User: The target is a lipoprotein from Bacteroidota, possibly just one domain of it.

Target sequence: MSRIILLAFILVSCNAAKPQATINPQQLAEVVLGKGLQEFYNESQTHILFVQQAAAYPNQPIKFLIIEKASGKALFEKSFRPGYVKWLNNNTIEYEDLPGIARQNEGNYIKTWTIPPAAQAH

Starting minibinder: SMSMKEELELIMEAFEKGDPDAAKSLVDLIRENKRKGKGKEAKKLVKKASKEYNLNFDQYEFLFQ

A model of the two together, with the target as the first chain:
């Protein structure tokens, strides 16, 4: 009688769950902003813009969040009344944050945010 | 009532067990205590827990801004 069964216990060492505080960018964005997010990568795909759906507009501000893909770090969170929000170029977000009240000049509500290059260059 | 430290300890245990809701619990804890004007206390406790539990919380530092 051969006893080969003991060797089977060596084969699988497992993918035990790792106790980590770190989570992937999509999970972090859902934790921070809720479900149903739109996501837009910059051109180099190093950063992700997450935007809440404006499901029951009309009068609610929504949020966006920028996450650095490689580190999983959230870099900027902003509540705004869309307008819109988009990548202007590889390093800069442009967003229009509309007031709830009439205004004279629409161009005054466009704002930008730029990825901090100095923190990453060092 | 449970202290911020006691709530954080439960959250750390949840991270260790791989509880998928642990991250949300941490974000909610930080946001609530920041709203109460206890943001600096929360930051200190989270940094201490990071060292004690050997868990990296850099992803959540933006919440203290």
């Amino acid at each position: 009688m051969s006893r080969i069964i003991l060797l089977a216990f060596i084969l699988v060492s497992c993918n035990a769950a790792k106790p980590q505080a770190t989570i992937n960018p999509q999970q972090l964005a859902e934790v921070v902003l809720g479900k149903g997010l739109q996501e837009f990568y910059n051109e180099s795909q190093t950063h992700i813009l997450f935007v809440q759906q404006a499901a029951a507009y009309p009068n609610q501000p929504i949020k966006f969040l920028i996450i650095e893909k490689a580190s999983g770090k959230a870099l900027f969170e902003k509540s705004f009344r869309p307008g819109y929000v988009k990548w202007l170029n590889n390093n800069t977000i442009e967003y229009e944050d509309l007031p709830g009240i009439a205004r004279q000049n629409e161009g005054n509500y466009i704002k930008t945010w730029t990825i901090p290059p100095a923190a990453q260059a060092h | 009532s449970m202290s911020m430290k006691e709530e954080l300890e439960l959250i750390m245990e949840a991270f260790e067990k791989g509880d998928p809701d642990a991250a949300k619990s941490l974000v909610d804890l930080i946001r609530e205590n920041k709203r109460k004007g206890k943001g600096k206390e929360a930051k200190k406790l989270v940094k201490k827990a990071s060292k004690e539990y050997n868990l990296n919380f850099d992803q959540y530092e933006f919440l203290f801004q």

Advisor: Every structure and every verdict on binding here comes from computation, not measurement.

User: What does R31F+Q59Y do to the binder?

Advisor: It is predicted to bind far more weakly. In the starting design, binder Arg31 forms a salt bridge with target Glu77 and hydrogen-bonds to the backbone of Val32, while binder Gln59 hydrogen-bonds to the backbone of target Ile23 and Gly72. With aromatic rings at both positions, no reliable pose emerges, and either replacement could be responsible.

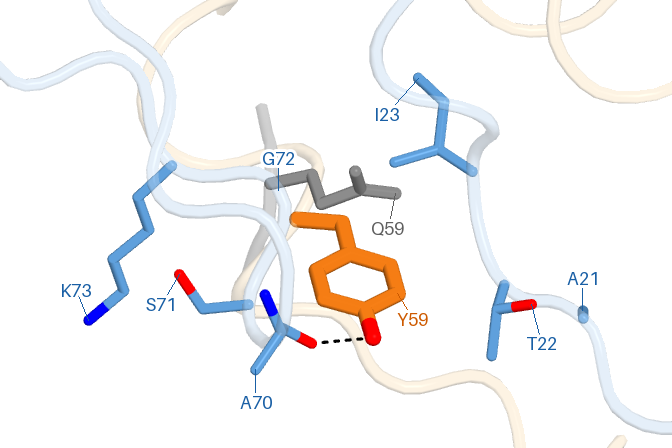
Q59Y near target Thr22, Ile23 and Gly72, with the old side chain gray, the new one orange and target residues blue. Each close-up shows one of several predicted models, with close polar atoms joined by dashes; the discussion ignores those that don't recur across predictions.

User: And Q59S alone?

Advisor: This mutant ranks lower than the start, and its placement is uncertain. Serine is polar but short, so it probably cannot reach across to both target backbone sites or rest against target Thr22 as glutamine does.

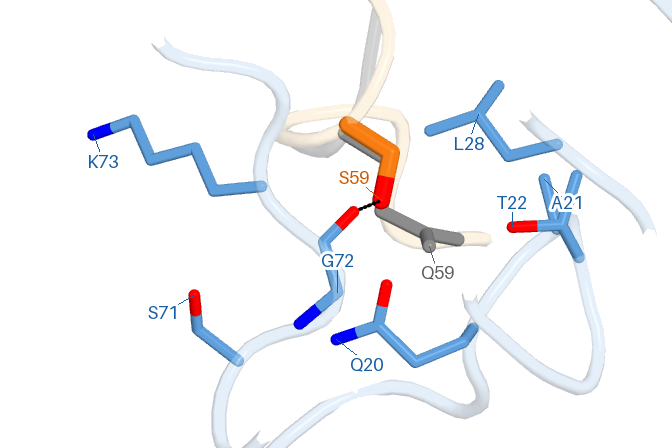
Q59S beside target Thr22, Ser71 and Gly72.

User: How about L55Y+D58Q+Q59W?

Advisor: Together they are predicted to impair binding severely, leaving no trustworthy pose. Binder Leu55 originally lies against target Pro19 and Gln20, and binder Asp58 against target Lys73. Losing Gln59 is a plausible cause, but the other replacements may contribute.

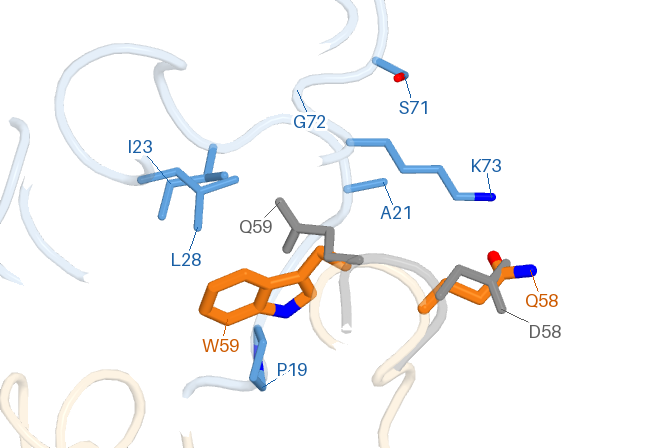
Q59W and D58Q near target Ile23, Gly72 and Lys73.

User: What happens with L29F?

Advisor: It ranks higher and becomes the running best. Neither leucine nor phenylalanine at this position in binder helix 2 keeps contact with the target, so the interface offers no explanation. The ring might improve the binder's internal packing.

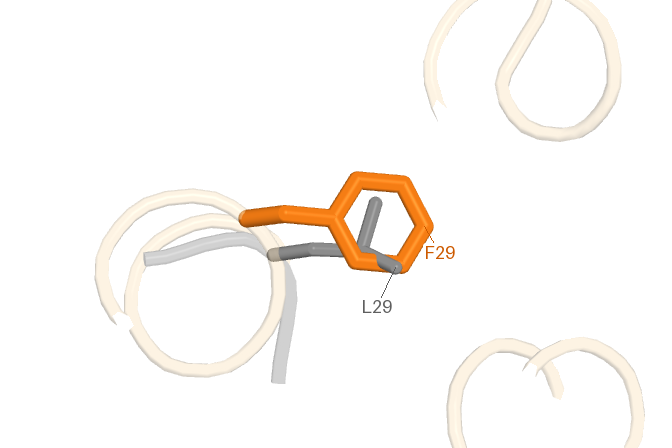
L29F, with no target residue near enough to draw.

User: With Phe29 in place, what about K24I+R31D?

Advisor: The pair ranks far below the running best and has no dependable pose. Binder Lys24 only grazes target Val31, so Arg31 is the likelier loss. Aspartate is much shorter, and its negative charge could repel target Glu77, even though it removes a positive charge from beside target Lys63.

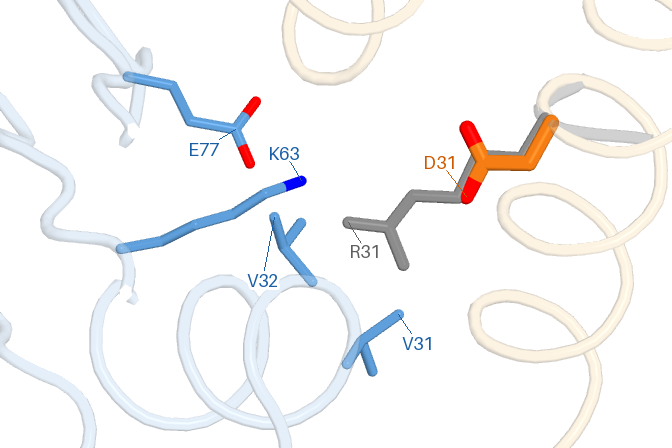
R31D laid onto the earlier design's pose, near target Val32, Lys63 and Glu77.

User: How does A42V+K51E+Q59Y fare?

Advisor: It is predicted to be very harmful, and the binder cannot be placed with confidence. Binder Ala42 and Lys51, in helix 3, have no lasting target contact. Suspicion therefore falls on Tyr59, though the other two could affect the fold.

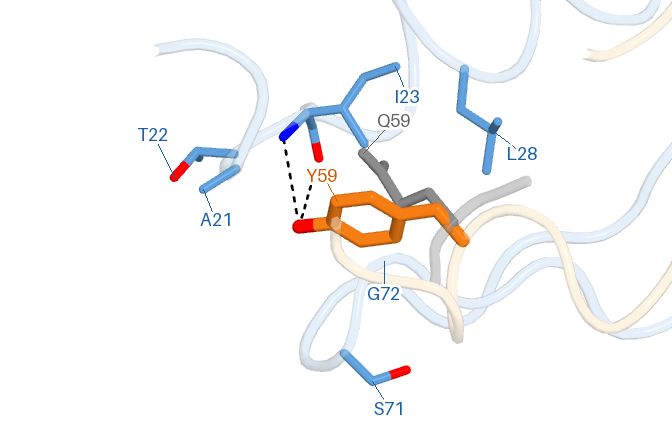
Q59Y among target Thr22, Ile23 and Gly72.

User: What about Q59F by itself?

Advisor: Much weaker binding is predicted, again without a clear pose. So an aromatic replacement here is enough to do the damage. Phenylalanine is bulky and lacks the amide of binder Gln59, which seems well matched to the exposed backbone of the target's loops.

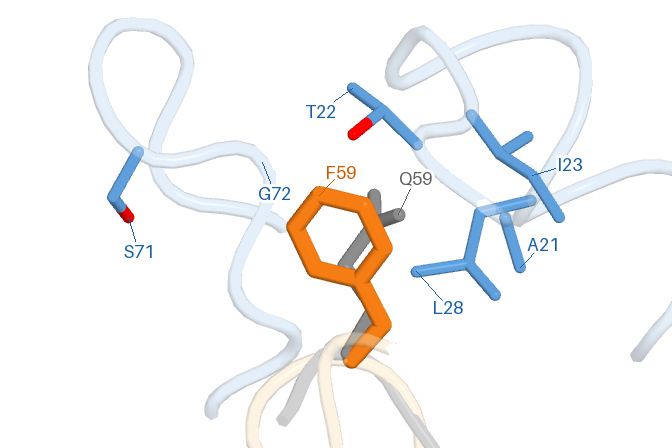
Q59F next to target Thr22, Ile23 and Gly72.

User: Does E16Q matter?

Advisor: It is predicted to be harmless, with no real gain, so the running best stands. Binder Glu16, in helix 1, has no steady target partner in this design, and glutamine merely brushes target Pro19. The charge appears unimportant.

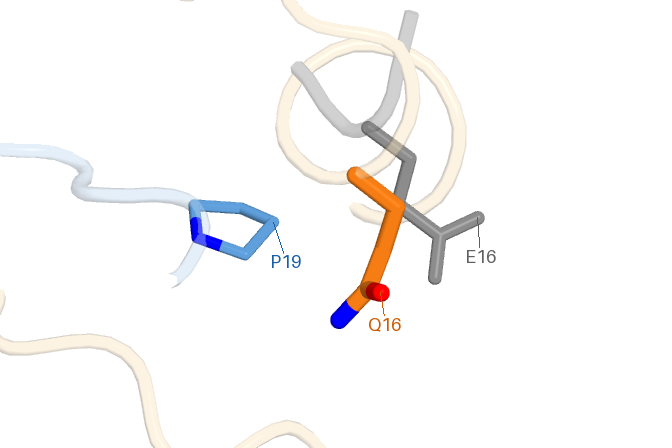
E16Q near target Pro19.

User: And F15Y+F57Q?

Advisor: That mutant ranks worse. Both binder phenylalanines pack against target Ala21, whereas their more polar successors hardly touch the target. Binder Tyr60 also loses its hydrogen bond to that alanine's backbone. New contacts, including hydrogen bonds from binder Asn56 to target Ala21 and Thr22, apparently fail to compensate.

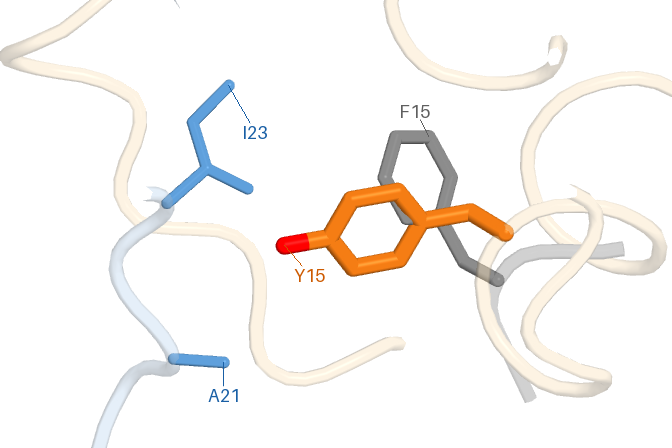
F15Y beside target Ala21 and Ile23.

User: What does A23F+V27L do?

Advisor: It is predicted to bind much more weakly, and the model finds no convincing arrangement. Binder Ala23 skims target Ile23 and Val31, and binder Val27 already sits against Val31. Enlarging both may overcrowd this hydrophobic patch.

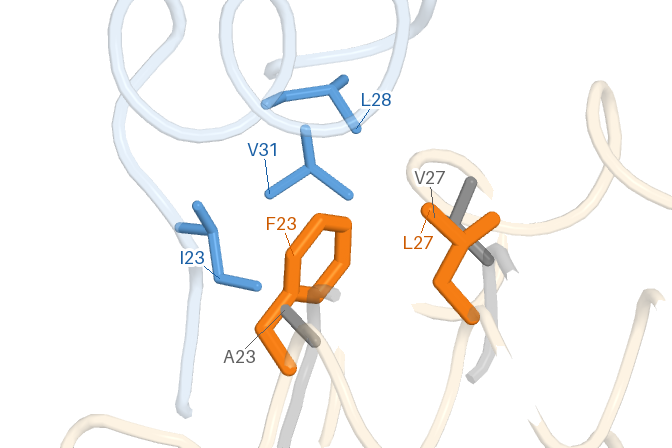
A23F and V27L facing target Ile23, Leu28 and Val31.

User: What of Q59V+F62L?

Advisor: It ranks far lower, with an unresolved pose. Valine cannot make the side-chain hydrogen bonds of binder Gln59, and leucine offers less surface than binder Phe62, which packs against target Val32 and Ala74. Their effects cannot be separated.

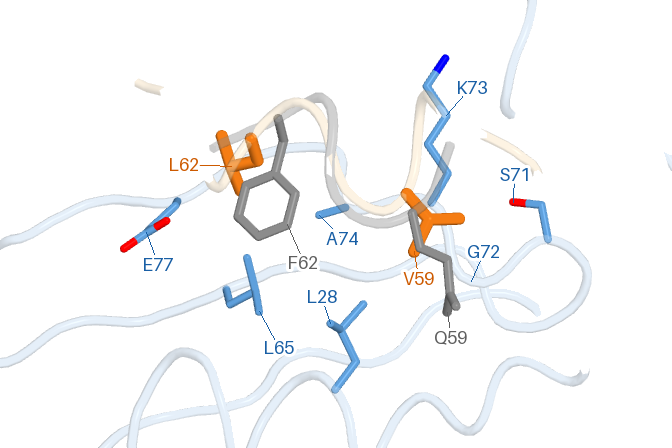
Q59V and F62L near target Leu65, Gly72 and Ala74.

User: How about A23L+K24F+S25N?

Advisor: These are predicted to improve binding, and all three enter the running best. Binder Leu23 nestles against target Ile23, Gln27, Leu28 and Val31, apparently filling space that alanine leaves empty. Binder Phe24 leans on target Val31, while position 25 stays out of contact.

Elsewhere, binder Asn54 gains hydrogen bonds to the backbone of target Pro19 and Ala21, and the backbone of binder Leu55 gains one to target Gln20. Binder Phe15, Phe57 and Tyr60 give up their packing or hydrogen bonding with target Ala21. Leu23 is an appealing explanation for the gain, but is not tested alone.

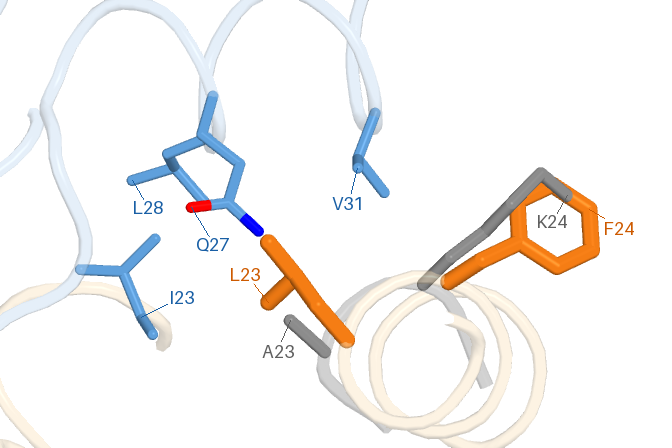
A23L and K24F against target Ile23, Gln27, Leu28 and Val31.

User: From there, what does L23I+L55I do?

Advisor: The mutant ranks much worse. Binder Ile23 keeps contact with target Ile23 and Val31 but loses Gln27 and Leu28. Binder Ile55 meets target Pro19 instead of bonding to Gln20, the pose shifts, and binder Asn54 loses its backbone partners. Isoleucine branches closer to the main chain than leucine, which may spoil the fit at either site.

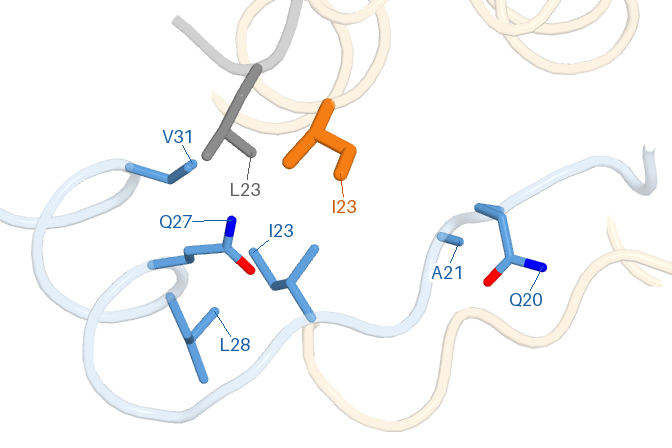
L23I near target Ile23, Gln27, Leu28 and Val31.

User: And D58P?

Advisor: It is predicted to impair binding greatly, and no credible pose remains. Binder Asp58 lies against target Lys73, where a negative charge is a natural match. Proline removes that charge and may distort helix 4 right beside binder Gln59.

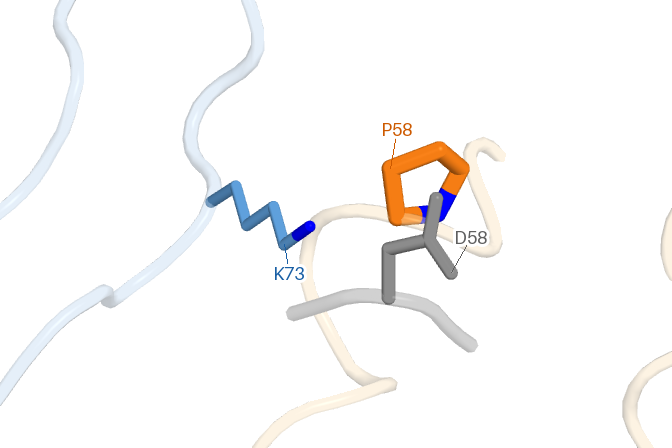
D58P beside target Lys73.

User: What happens with L55G+N56D?

Advisor: It falls far lower in the ranking, with no well-defined complex. The backbone of binder Leu55 hydrogen-bonds to target Gln20, and binder Asn56 bonds to target Ala21, Thr22 and Ser71. Glycine may loosen this loop, while aspartate cannot donate a side-chain hydrogen bond as asparagine can.

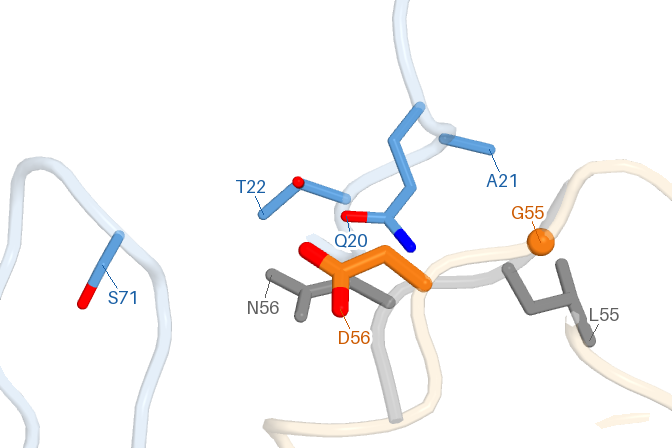
N56D and L55G laid onto the earlier design's pose, near target Gln20, Ala21, Thr22 and Ser71.

User: How does A14G+F24K do?

Advisor: It is predicted to bind more tightly and takes over as the running best. Binder position 14 has no steady target contact either way, and the restored Lys24 only grazes target Val31, so Phe24 seems dispensable. Binder Asn54 gains packing against target Gln20, and binder Tyr60 against target Ile23, while binder Asn56 loses its backbone bond to target Ala21. The contacts at the replaced positions do not explain the gain.

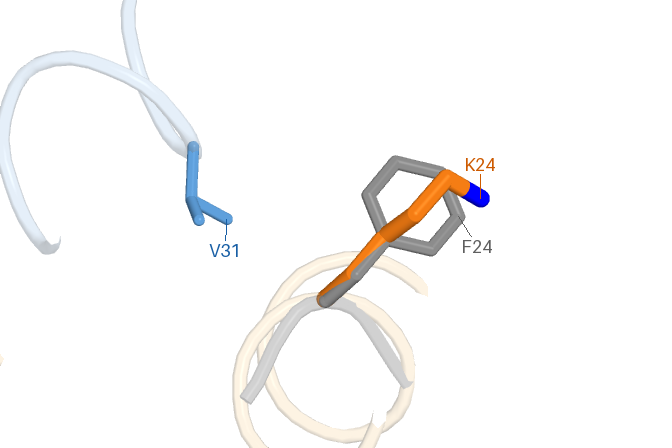
F24K beside target Val31.

User: On that design, what about L23I+R31V?

Advisor: Weaker binding is predicted. Binder Ile23 touches target Ala21 and Ile23 but leaves the target's helix, and binder Val31 loses the hold that arginine has on target Val32. The pose moves, taking binder Asp58 off target Lys73. Both mutants with L23I slip, which suggests that leucine's shape matters, though each carries a second replacement.

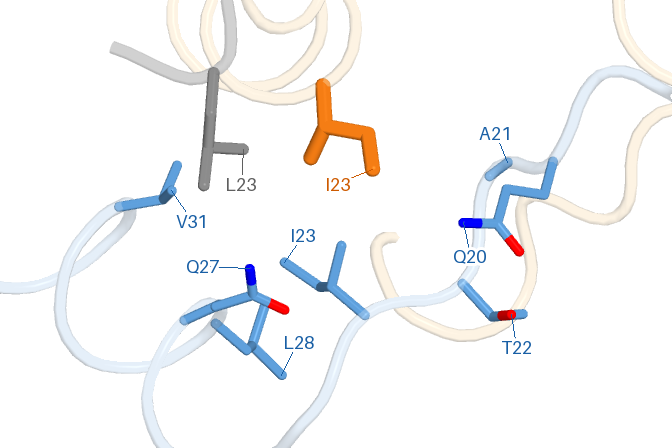
L23I near target Ala21, Ile23, Leu28 and Val31.

User: And K24R+N54R?

Advisor: It ranks about level with the running best and is not kept. Binder Arg24, like lysine, just brushes target Val31. Binder Arg54 hydrogen-bonds to the backbone of target Lys18 instead of Pro19 and keeps the main-chain bond to Ala21. That bond needs no particular side chain, which may explain the tolerance.

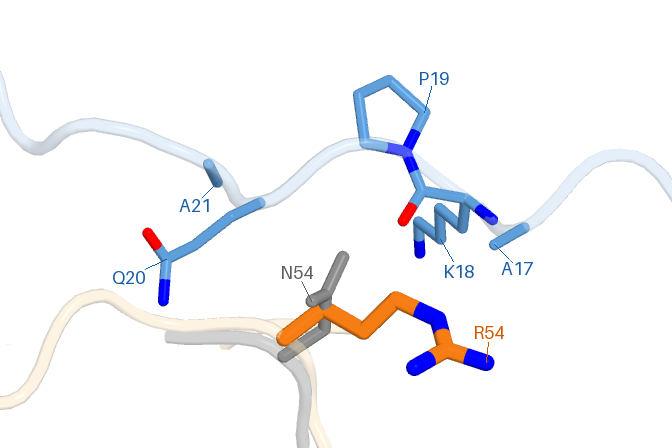
N54R alongside target Lys18, Pro19, Gln20 and Ala21.

User: Which design is best overall?

Advisor: The one carrying A14G+A23L+S25N+L29F, which ranks far higher than the start and has a confidently predicted interface.

Its sequence: SMSMKEELELIMEGFEKGDPDALKNLVDFIRENKRKGKGKEAKKLVKKASKEYNLNFDQYEFLFQ

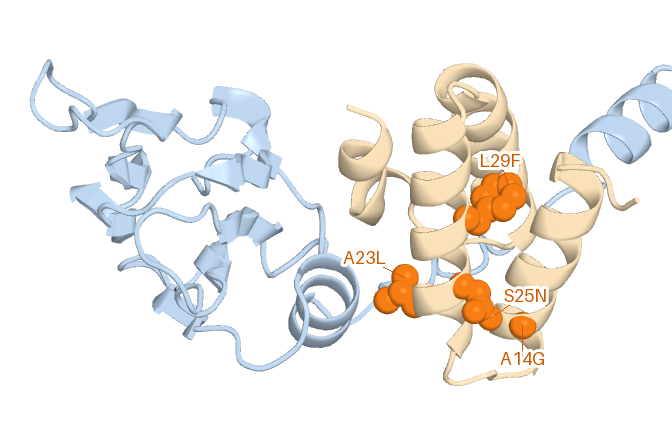
The whole final complex, with the target pale blue, the binder pale orange and side chains that differ from the start as orange spheres.

User: What does this target want from a binder?

Advisor: The predictions favor hydrophobic packing on the target's helix combined with hydrogen bonds to its loops. Binder Leu23 and Val27 cover the patch around target Val31, with Tyr60 against target Ile23. Binder Phe62 and Leu63 meet target Val32, and the Phe62 ring extends to target Leu65, Ala74 and Glu77. Binder position 31 appears to suit a long hydrogen-bond donor such as arginine, reaching the backbone of target Val32.

The clearest preference is for glutamine at binder position 59, bridging the backbone of target Ile23 and Gly72, since every mutant without it ranks lower. Next to it, binder Asp58 rests on target Lys73, and the binder loop from Asn54 to Asn56 follows target Lys18 to Ala21, with either asparagine or arginine tolerated at 54.

The predictions argue against aromatic or short side chains at binder position 59 and proline at 58. On the less direct evidence of combined replacements, they also disfavor isoleucine at 23, enlarging 23 and 27 together, giving up Arg31, and pairing glycine at 55 with aspartate at 56.